The target is Protein yippee-like from Brassicaceae.

Target sequence: MGESKTLPKYFYLISKKFVGASGAAFMFSQAMNVVVGPKIGRKLLTGSYVVEDVMCSKCGEKLGWKYVETFNLKQRYKEGMFVIEKLKLTKKY

Starting binder sequence: QEFHNTEKEKVEVLIYQIEQIERVEKHGGEMSKREREVILLHAAEQLELLSKYFKSKKKRKIAKILLKFAEKELKELN

This is the structural model for those sequences.
């Protein structure tokens, strides 16, 4: 459908359950039809990160965050990944 | 930094990470090295958190055993 090509889409699910998330969230390696906010420092349970808030490109609704920088080699795999709140997903996973 | 997962939520994470490690072991031939590495790195991070934050001493010990297993798998992968 035409409207679905402008809605957020997420690819390559990495995790749908993890400790430290403030609510139910999924981690994906790729997202489309989103825009990101400014880079900000954020302290999470697993460490400090530089992140960008992630919003729907159509309506601006905040969906989650994107990891931009990590400061530990074990966490480097997260760079570029998207954490999206479960309640913001349009389909079940 | 606040840690507010209930003990039930922590058990759910433990089970999920066991399933993901098992998936790598049983179906790793169908995965790239990168996919296997990402799954194991995430599992190790989560198991380390569980080994620190489970209220039950027995559950902390289980998480530590699984963490060591995931770390061994990561070394053999690289």
């Amino acid at each position: 459908m035409g409207e679905s090509k402008t809605l957020p889409k997420y690819f390559y699910l990495i995790s749908k359950k993890f400790v430290g998330a403030s609510g139910a969230a999924f981690m994906f390696s790729q997202a489309m039809n989103v825009v990101v906010g400014p880079k900000i420092g954020r302290k999470l349970l697993t460490g400090s990160y530089v992140v960008e808030d992630v919003m729907c490109s159509k309506c601006g609704e905040k969906l989650g965050w994107k990891y931009v920088e990590t400061f530990n080699l074990k966490q480097r795999y997260k760079e570029g990944m998207f954490v999206i709140e479960k309640l913001k997903l349009t389909k079940k996973y | 930094q606040e840690f507010h997962n209930t003990e039930k939520e922590k058990v759910e994470v433990l089970i999920y990470q066991i399933e993901q490690i098992e998936r790598v072991e049983k179906h790793g031939g169908e995965m790239s090295k990168r996919e296997r590495e990402v799954i194991l790195l995430h599992a190790a991070e989560q198991l380390e958190l569980l080994s620190k934050y489970f209220k039950s001493k027995k559950k902390r010990k289980i998480a530590k055993i699984l963490l060591k297993f995931a770390e061994k798998e990561l070394k053999e992968l690289n």

All structures and outcomes here come from structure prediction, and none has been tested by experiment.

What happens when the starting binder takes V13L, Q46L and E71F together?

Prediction: The modelled interaction gets much weaker, and the mutant cannot be placed reliably. V13 lay against target K17, F18 and V19, while Q46 hydrogen-bonded to the V19 backbone, which a leucine side chain cannot do. E71 only grazed target K74. Any of the replacements could be responsible.

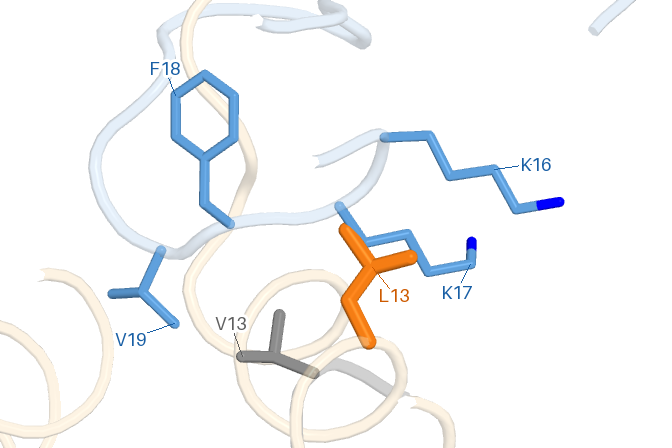
V13L beside target K17, F18 and V19, with the old side chain gray, the new one orange and target residues blue. Only one of the repeated predictions is pictured each time, with dashes for its possible hydrogen bonds; the text counts only contacts that most of the models share.

How does the binder fare with Q46F and E71A?

Prediction: It is a far poorer predicted binder, with no dependable placement. Phenylalanine also removes Q46's hydrogen bond to target V19. That shared loss may matter, although both mutants change binder position 71 too.

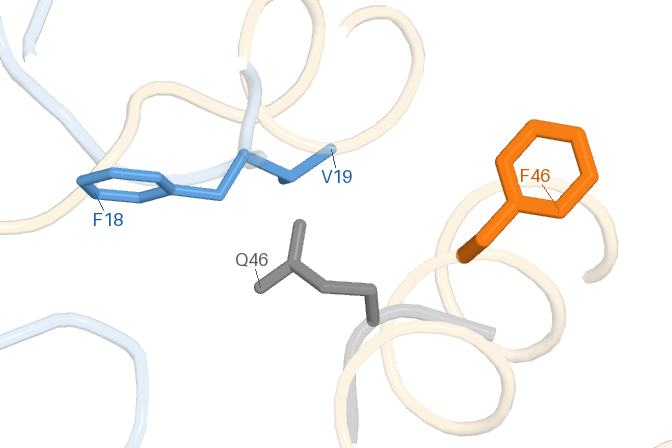
Q46F with target F18 and V19.

What do E2Q and K10Y do?

Prediction: The pair is predicted to be advantageous, and this mutant becomes the current lead. Neither position had a lasting contact, but Y10 now rests against target V19, as binder V13 lets go of it. In the second helix, binder E45 leaves target T46 and gains a hydrogen bond to Y77, and binder E48 forms a salt bridge with target K74. The ring's nonpolar contact may help, though the replacements are not separated.

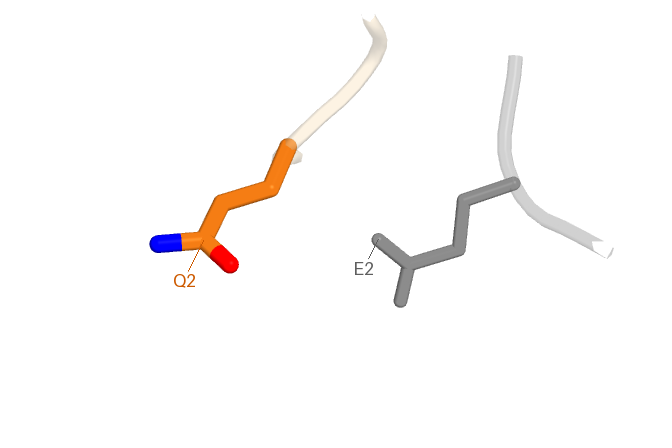
E2Q, with no target residue near enough to be drawn.

What if E12D shortens an acidic side chain in the first helix?

Prediction: The mutant is predicted to bind more tightly and takes over as the current lead. E12 formed a salt bridge with target K17, which D12 hardly reaches. The contacts do not explain the gain, but that bridge appears dispensable.

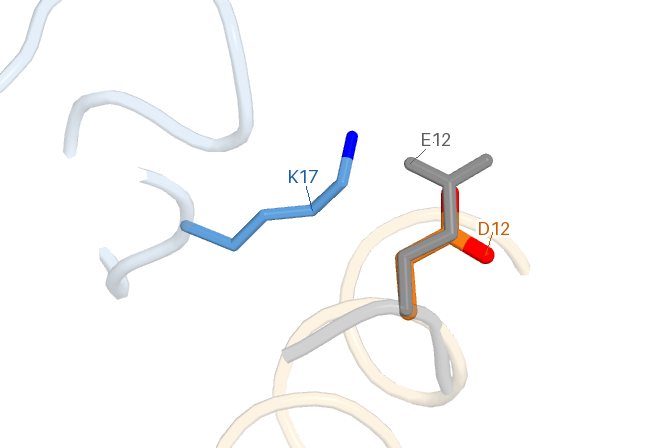
E12D with target K17.

How does the current lead respond to H4Y, Y16N and L49I?

Prediction: They are predicted to be very damaging, leaving no trustworthy bound structure. H4 touched target S22, Y16 lay along target S15, K16 and K17, and L49 met target V19 and T46. Asparagine lacks tyrosine's broad ring, a plausible cost among several.

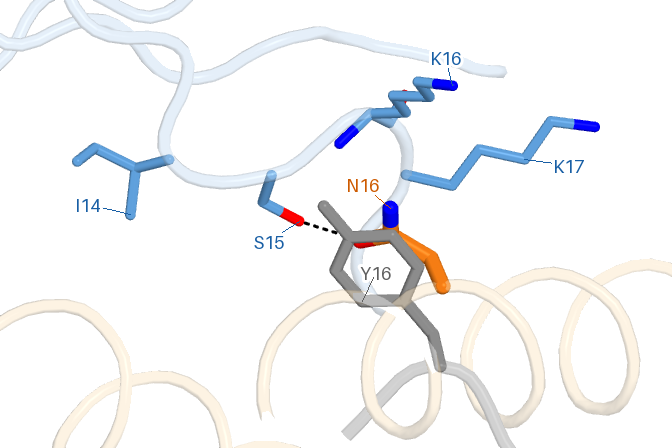
Y16N with target I14, S15, K16 and K17.

What follows from Q17V with E45D?

Prediction: The modelled interaction weakens sharply. Valine gives up the hydrogen bond from binder Q17 to the target K17 backbone, and binder F3 leaves target G20. D45 keeps the hydrogen bonds to target Q75 and Y77 and the salt bridge with K78, so suspicion falls more on Q17V.

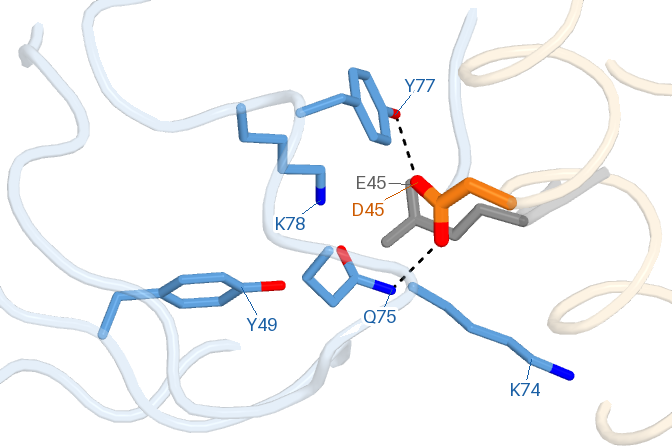
E45D with target Q75, Y77 and K78.

What about Q2E, L49Q and Y53F together?

Prediction: This is a better predicted binder, and it becomes the current lead. Q49 keeps leucine's contacts with target V19 and T46 and adds a hydrogen bond to the T46 backbone. F53 touches target L45 as well as V19, while the restored E2 loses Q2's contact with L45. An amide for the backbone and a nonpolar ring for the greasy patch both make chemical sense, but neither can claim the gain alone.

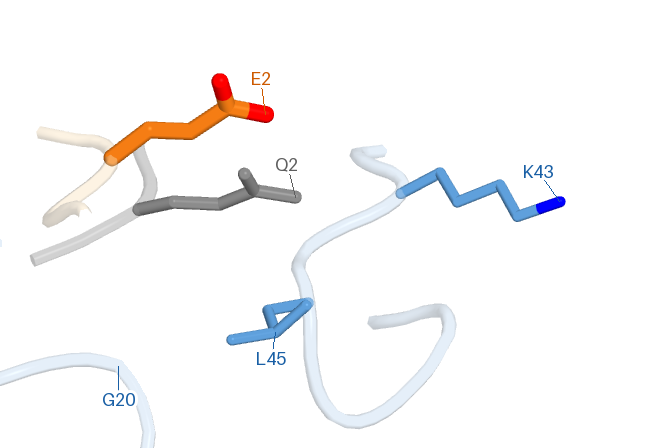
Q2E with target G20, K43 and L45.

What does E45Q do on its own?

Prediction: Binding is predicted to be far weaker, and the model finds no convincing complex. E45 hydrogen-bonded to target Q75 and Y77 and paired with K78. Glutamine has nearly the same shape but no charge, which suggests that this site needs an acid.

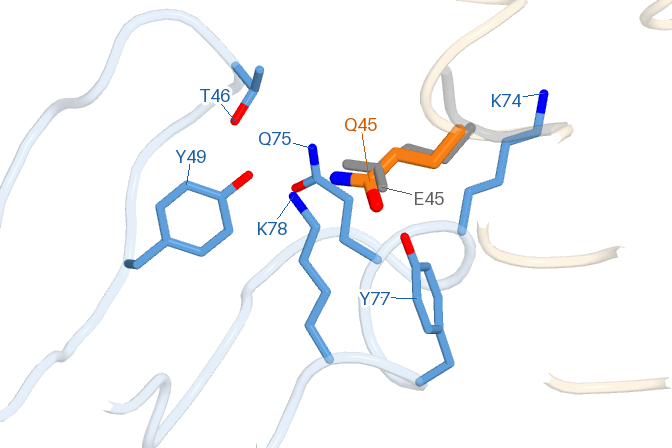
E45Q with target K74, Q75, Y77 and K78.

How do the aromatic replacements V13W and E45Y fare?

Prediction: They are predicted to be severely damaging, and the binder's position becomes uncertain. Tyrosine removes the charge facing target K78. Tryptophan may also crowd target K17 and F18, where the small V13 sat.

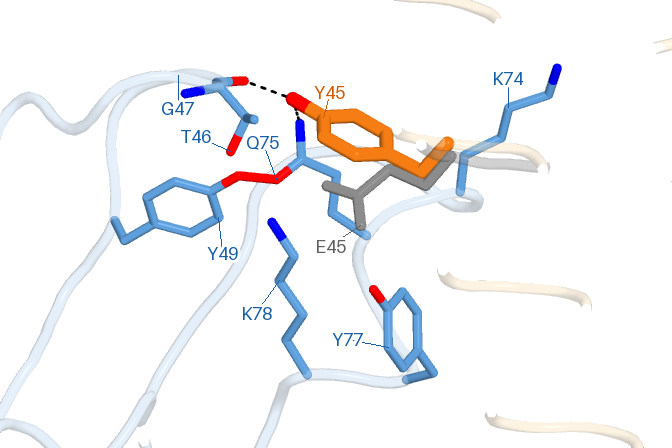
E45Y with target Q75, Y77 and K78.

What happens when F3S accompanies E45D?

Prediction: The pair is predicted to be tolerated, with about equal binding, so the current lead stays. S3 loses the ring's contacts with target G20, A21 and A24, and binder Q49 loses its backbone hydrogen bond. D45 drops target Q75 but holds Y77 and K78. Charge therefore seems to matter more than length here, which also points toward Q17V in the earlier pairing.

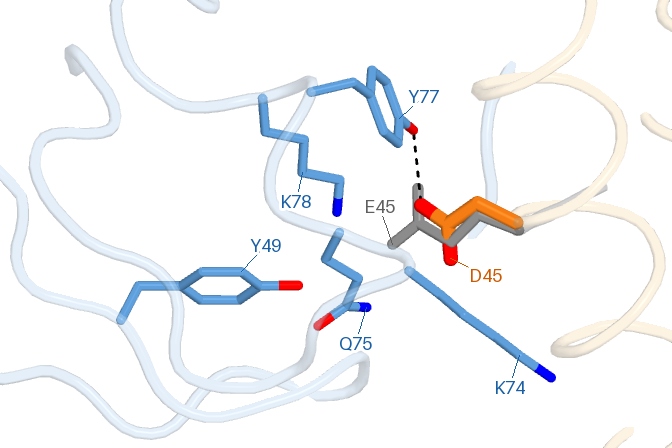
E45D with target K74, Q75, Y77 and K78.

What is the effect of Q1D, E45S and E48V?

Prediction: The mutant is a much poorer predicted binder and has no reliable docking position. It lacks both acids that paired with target K78 and K74, and it alters the residue touching target W65. The result fits a need for charge at binder position 45 without isolating it.

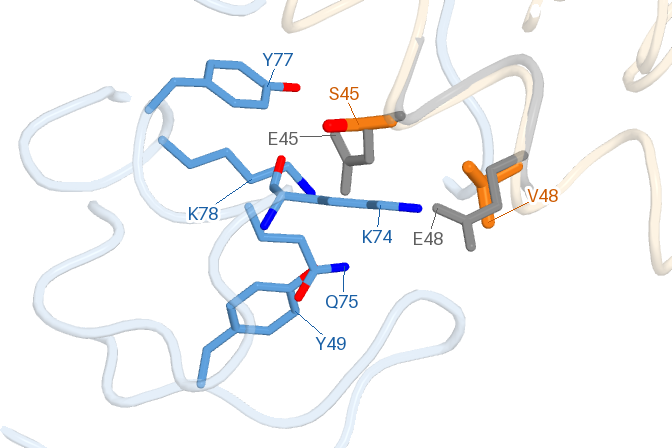
E45S and E48V with target K74, Q75, Y77 and K78.

How does V13Y combine with F53L?

Prediction: The modelled interaction gets much weaker, with no credible arrangement of the chains. Tyrosine may be too large beside target K17 and F18, and leucine may cover target V19 and L45 less well than F53. Each enlargement of V13 has fared badly, though always alongside other replacements.

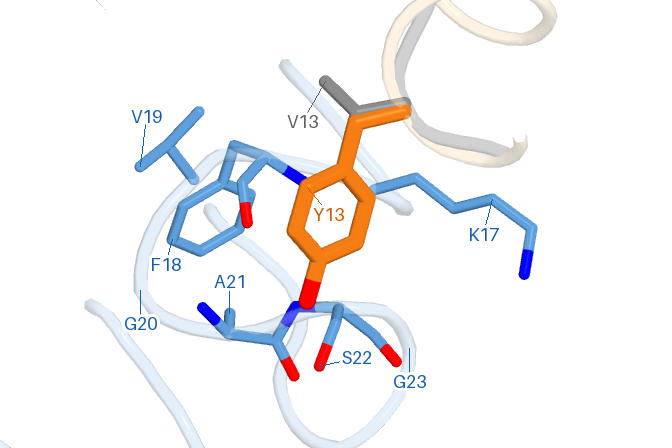
V13Y with target K17, F18, V19 and G20.

What comes of E2D and E48M?

Prediction: The mutant is predicted to bind far more weakly, and its placement is unresolved. E2 had no lasting contact, whereas E48 paired with target K74. Methionine cannot form that salt bridge, making it the likelier cause.

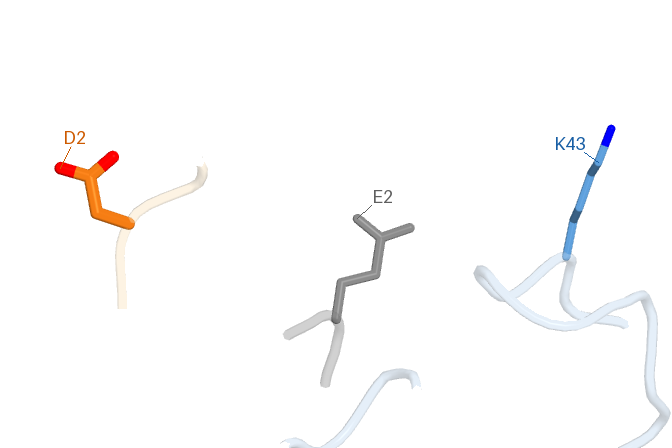
E2D with target K43.

What do Q1N, F3N and Q49L do together?

Prediction: The predicted damage is large. N1 leaves target W65, N3 leaves target G20, A21 and A24, and binder N5 loses its hydrogen bond to the G20 backbone. L49 cannot hydrogen-bond to target T46. Since losing F3's ring and Q49's bond was tolerated earlier, the wider release of the binder's N-terminal loop may be what counts.

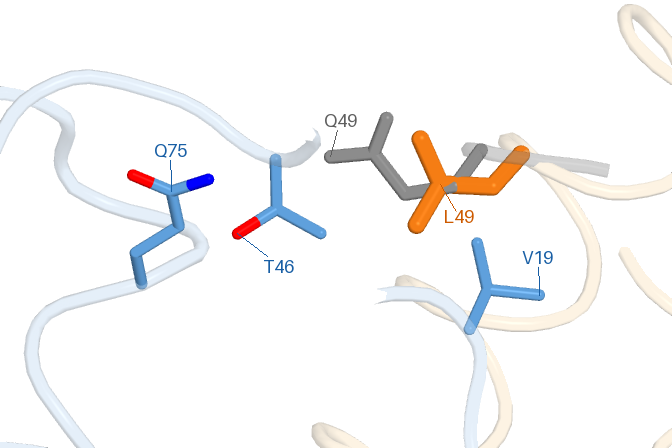
Q49L with target V19, T46 and Q75.

What if Q1R and E71R introduce arginines?

Prediction: The modelled interaction weakens greatly, and no bound geometry is dependable. Q1 touched target W65, and E71 lay at the edge of target K74. Repulsion from this lysine-rich surface is a possible explanation.

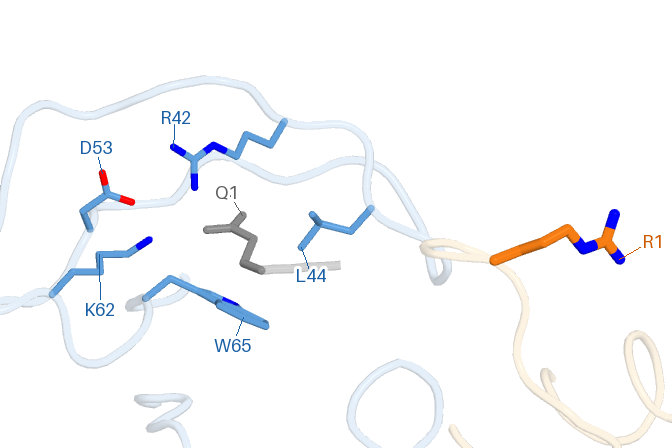
Q1R with target R42, K62 and W65.

How does the binder do with Q1N, Y16N and V38I?

Prediction: It is a far poorer predicted binder. N16 hydrogen-bonds to target S15 and the K16 and K17 backbone, and I38 reaches target M81 as well as I14. However, Y16's ring is gone, N1 leaves target W65, and binder Q49 loses its bond to target T46. The new contacts apparently do not make up for these losses.

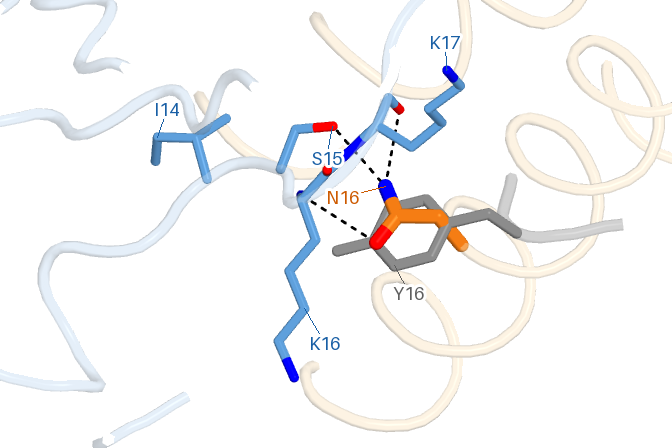
Y16N with target S15, K16 and K17.

The best design overall is the Q2E, L49Q and Y53F mutant, a far better predicted binder than the start, with a confidently modelled interface. Its net replacements are K10Y, E12D, L49Q and Y53F, although Y10 keeps no steady target contact.

Final binder sequence: QEFHNTEKEYVDVLIYQIEQIERVEKHGGEMSKREREVILLHAAEQLEQLSKFFKSKKKRKIAKILLKFAEKELKELN

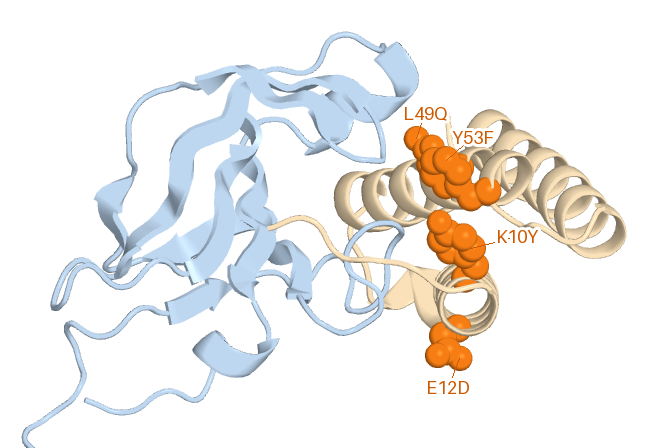
The final complex, with the target pale blue, the binder pale orange and side chains that differ from the start as orange spheres.

Against this target, the predictions most clearly favor an acid at binder position 45, facing target Y77 and K78. Other preferences rest on combined replacements or modelled contacts. Along the target loop from I14 to V19, they favor a small V13, an aromatic Y16, and glutamines at binder positions 17 and 46 that hydrogen-bond to the backbone. Binder H42 links target S15 and Y77, while binder L50 and F53 cover target V19. An acidic E48 suits target K74, and a polar Q49 suits the target T46 backbone. The designs predicted to bind best avoid neutral residues at binder positions 45 and 48, bulk at 13, nonpolar residues at 17 and 46, and added arginines at 1 and 71.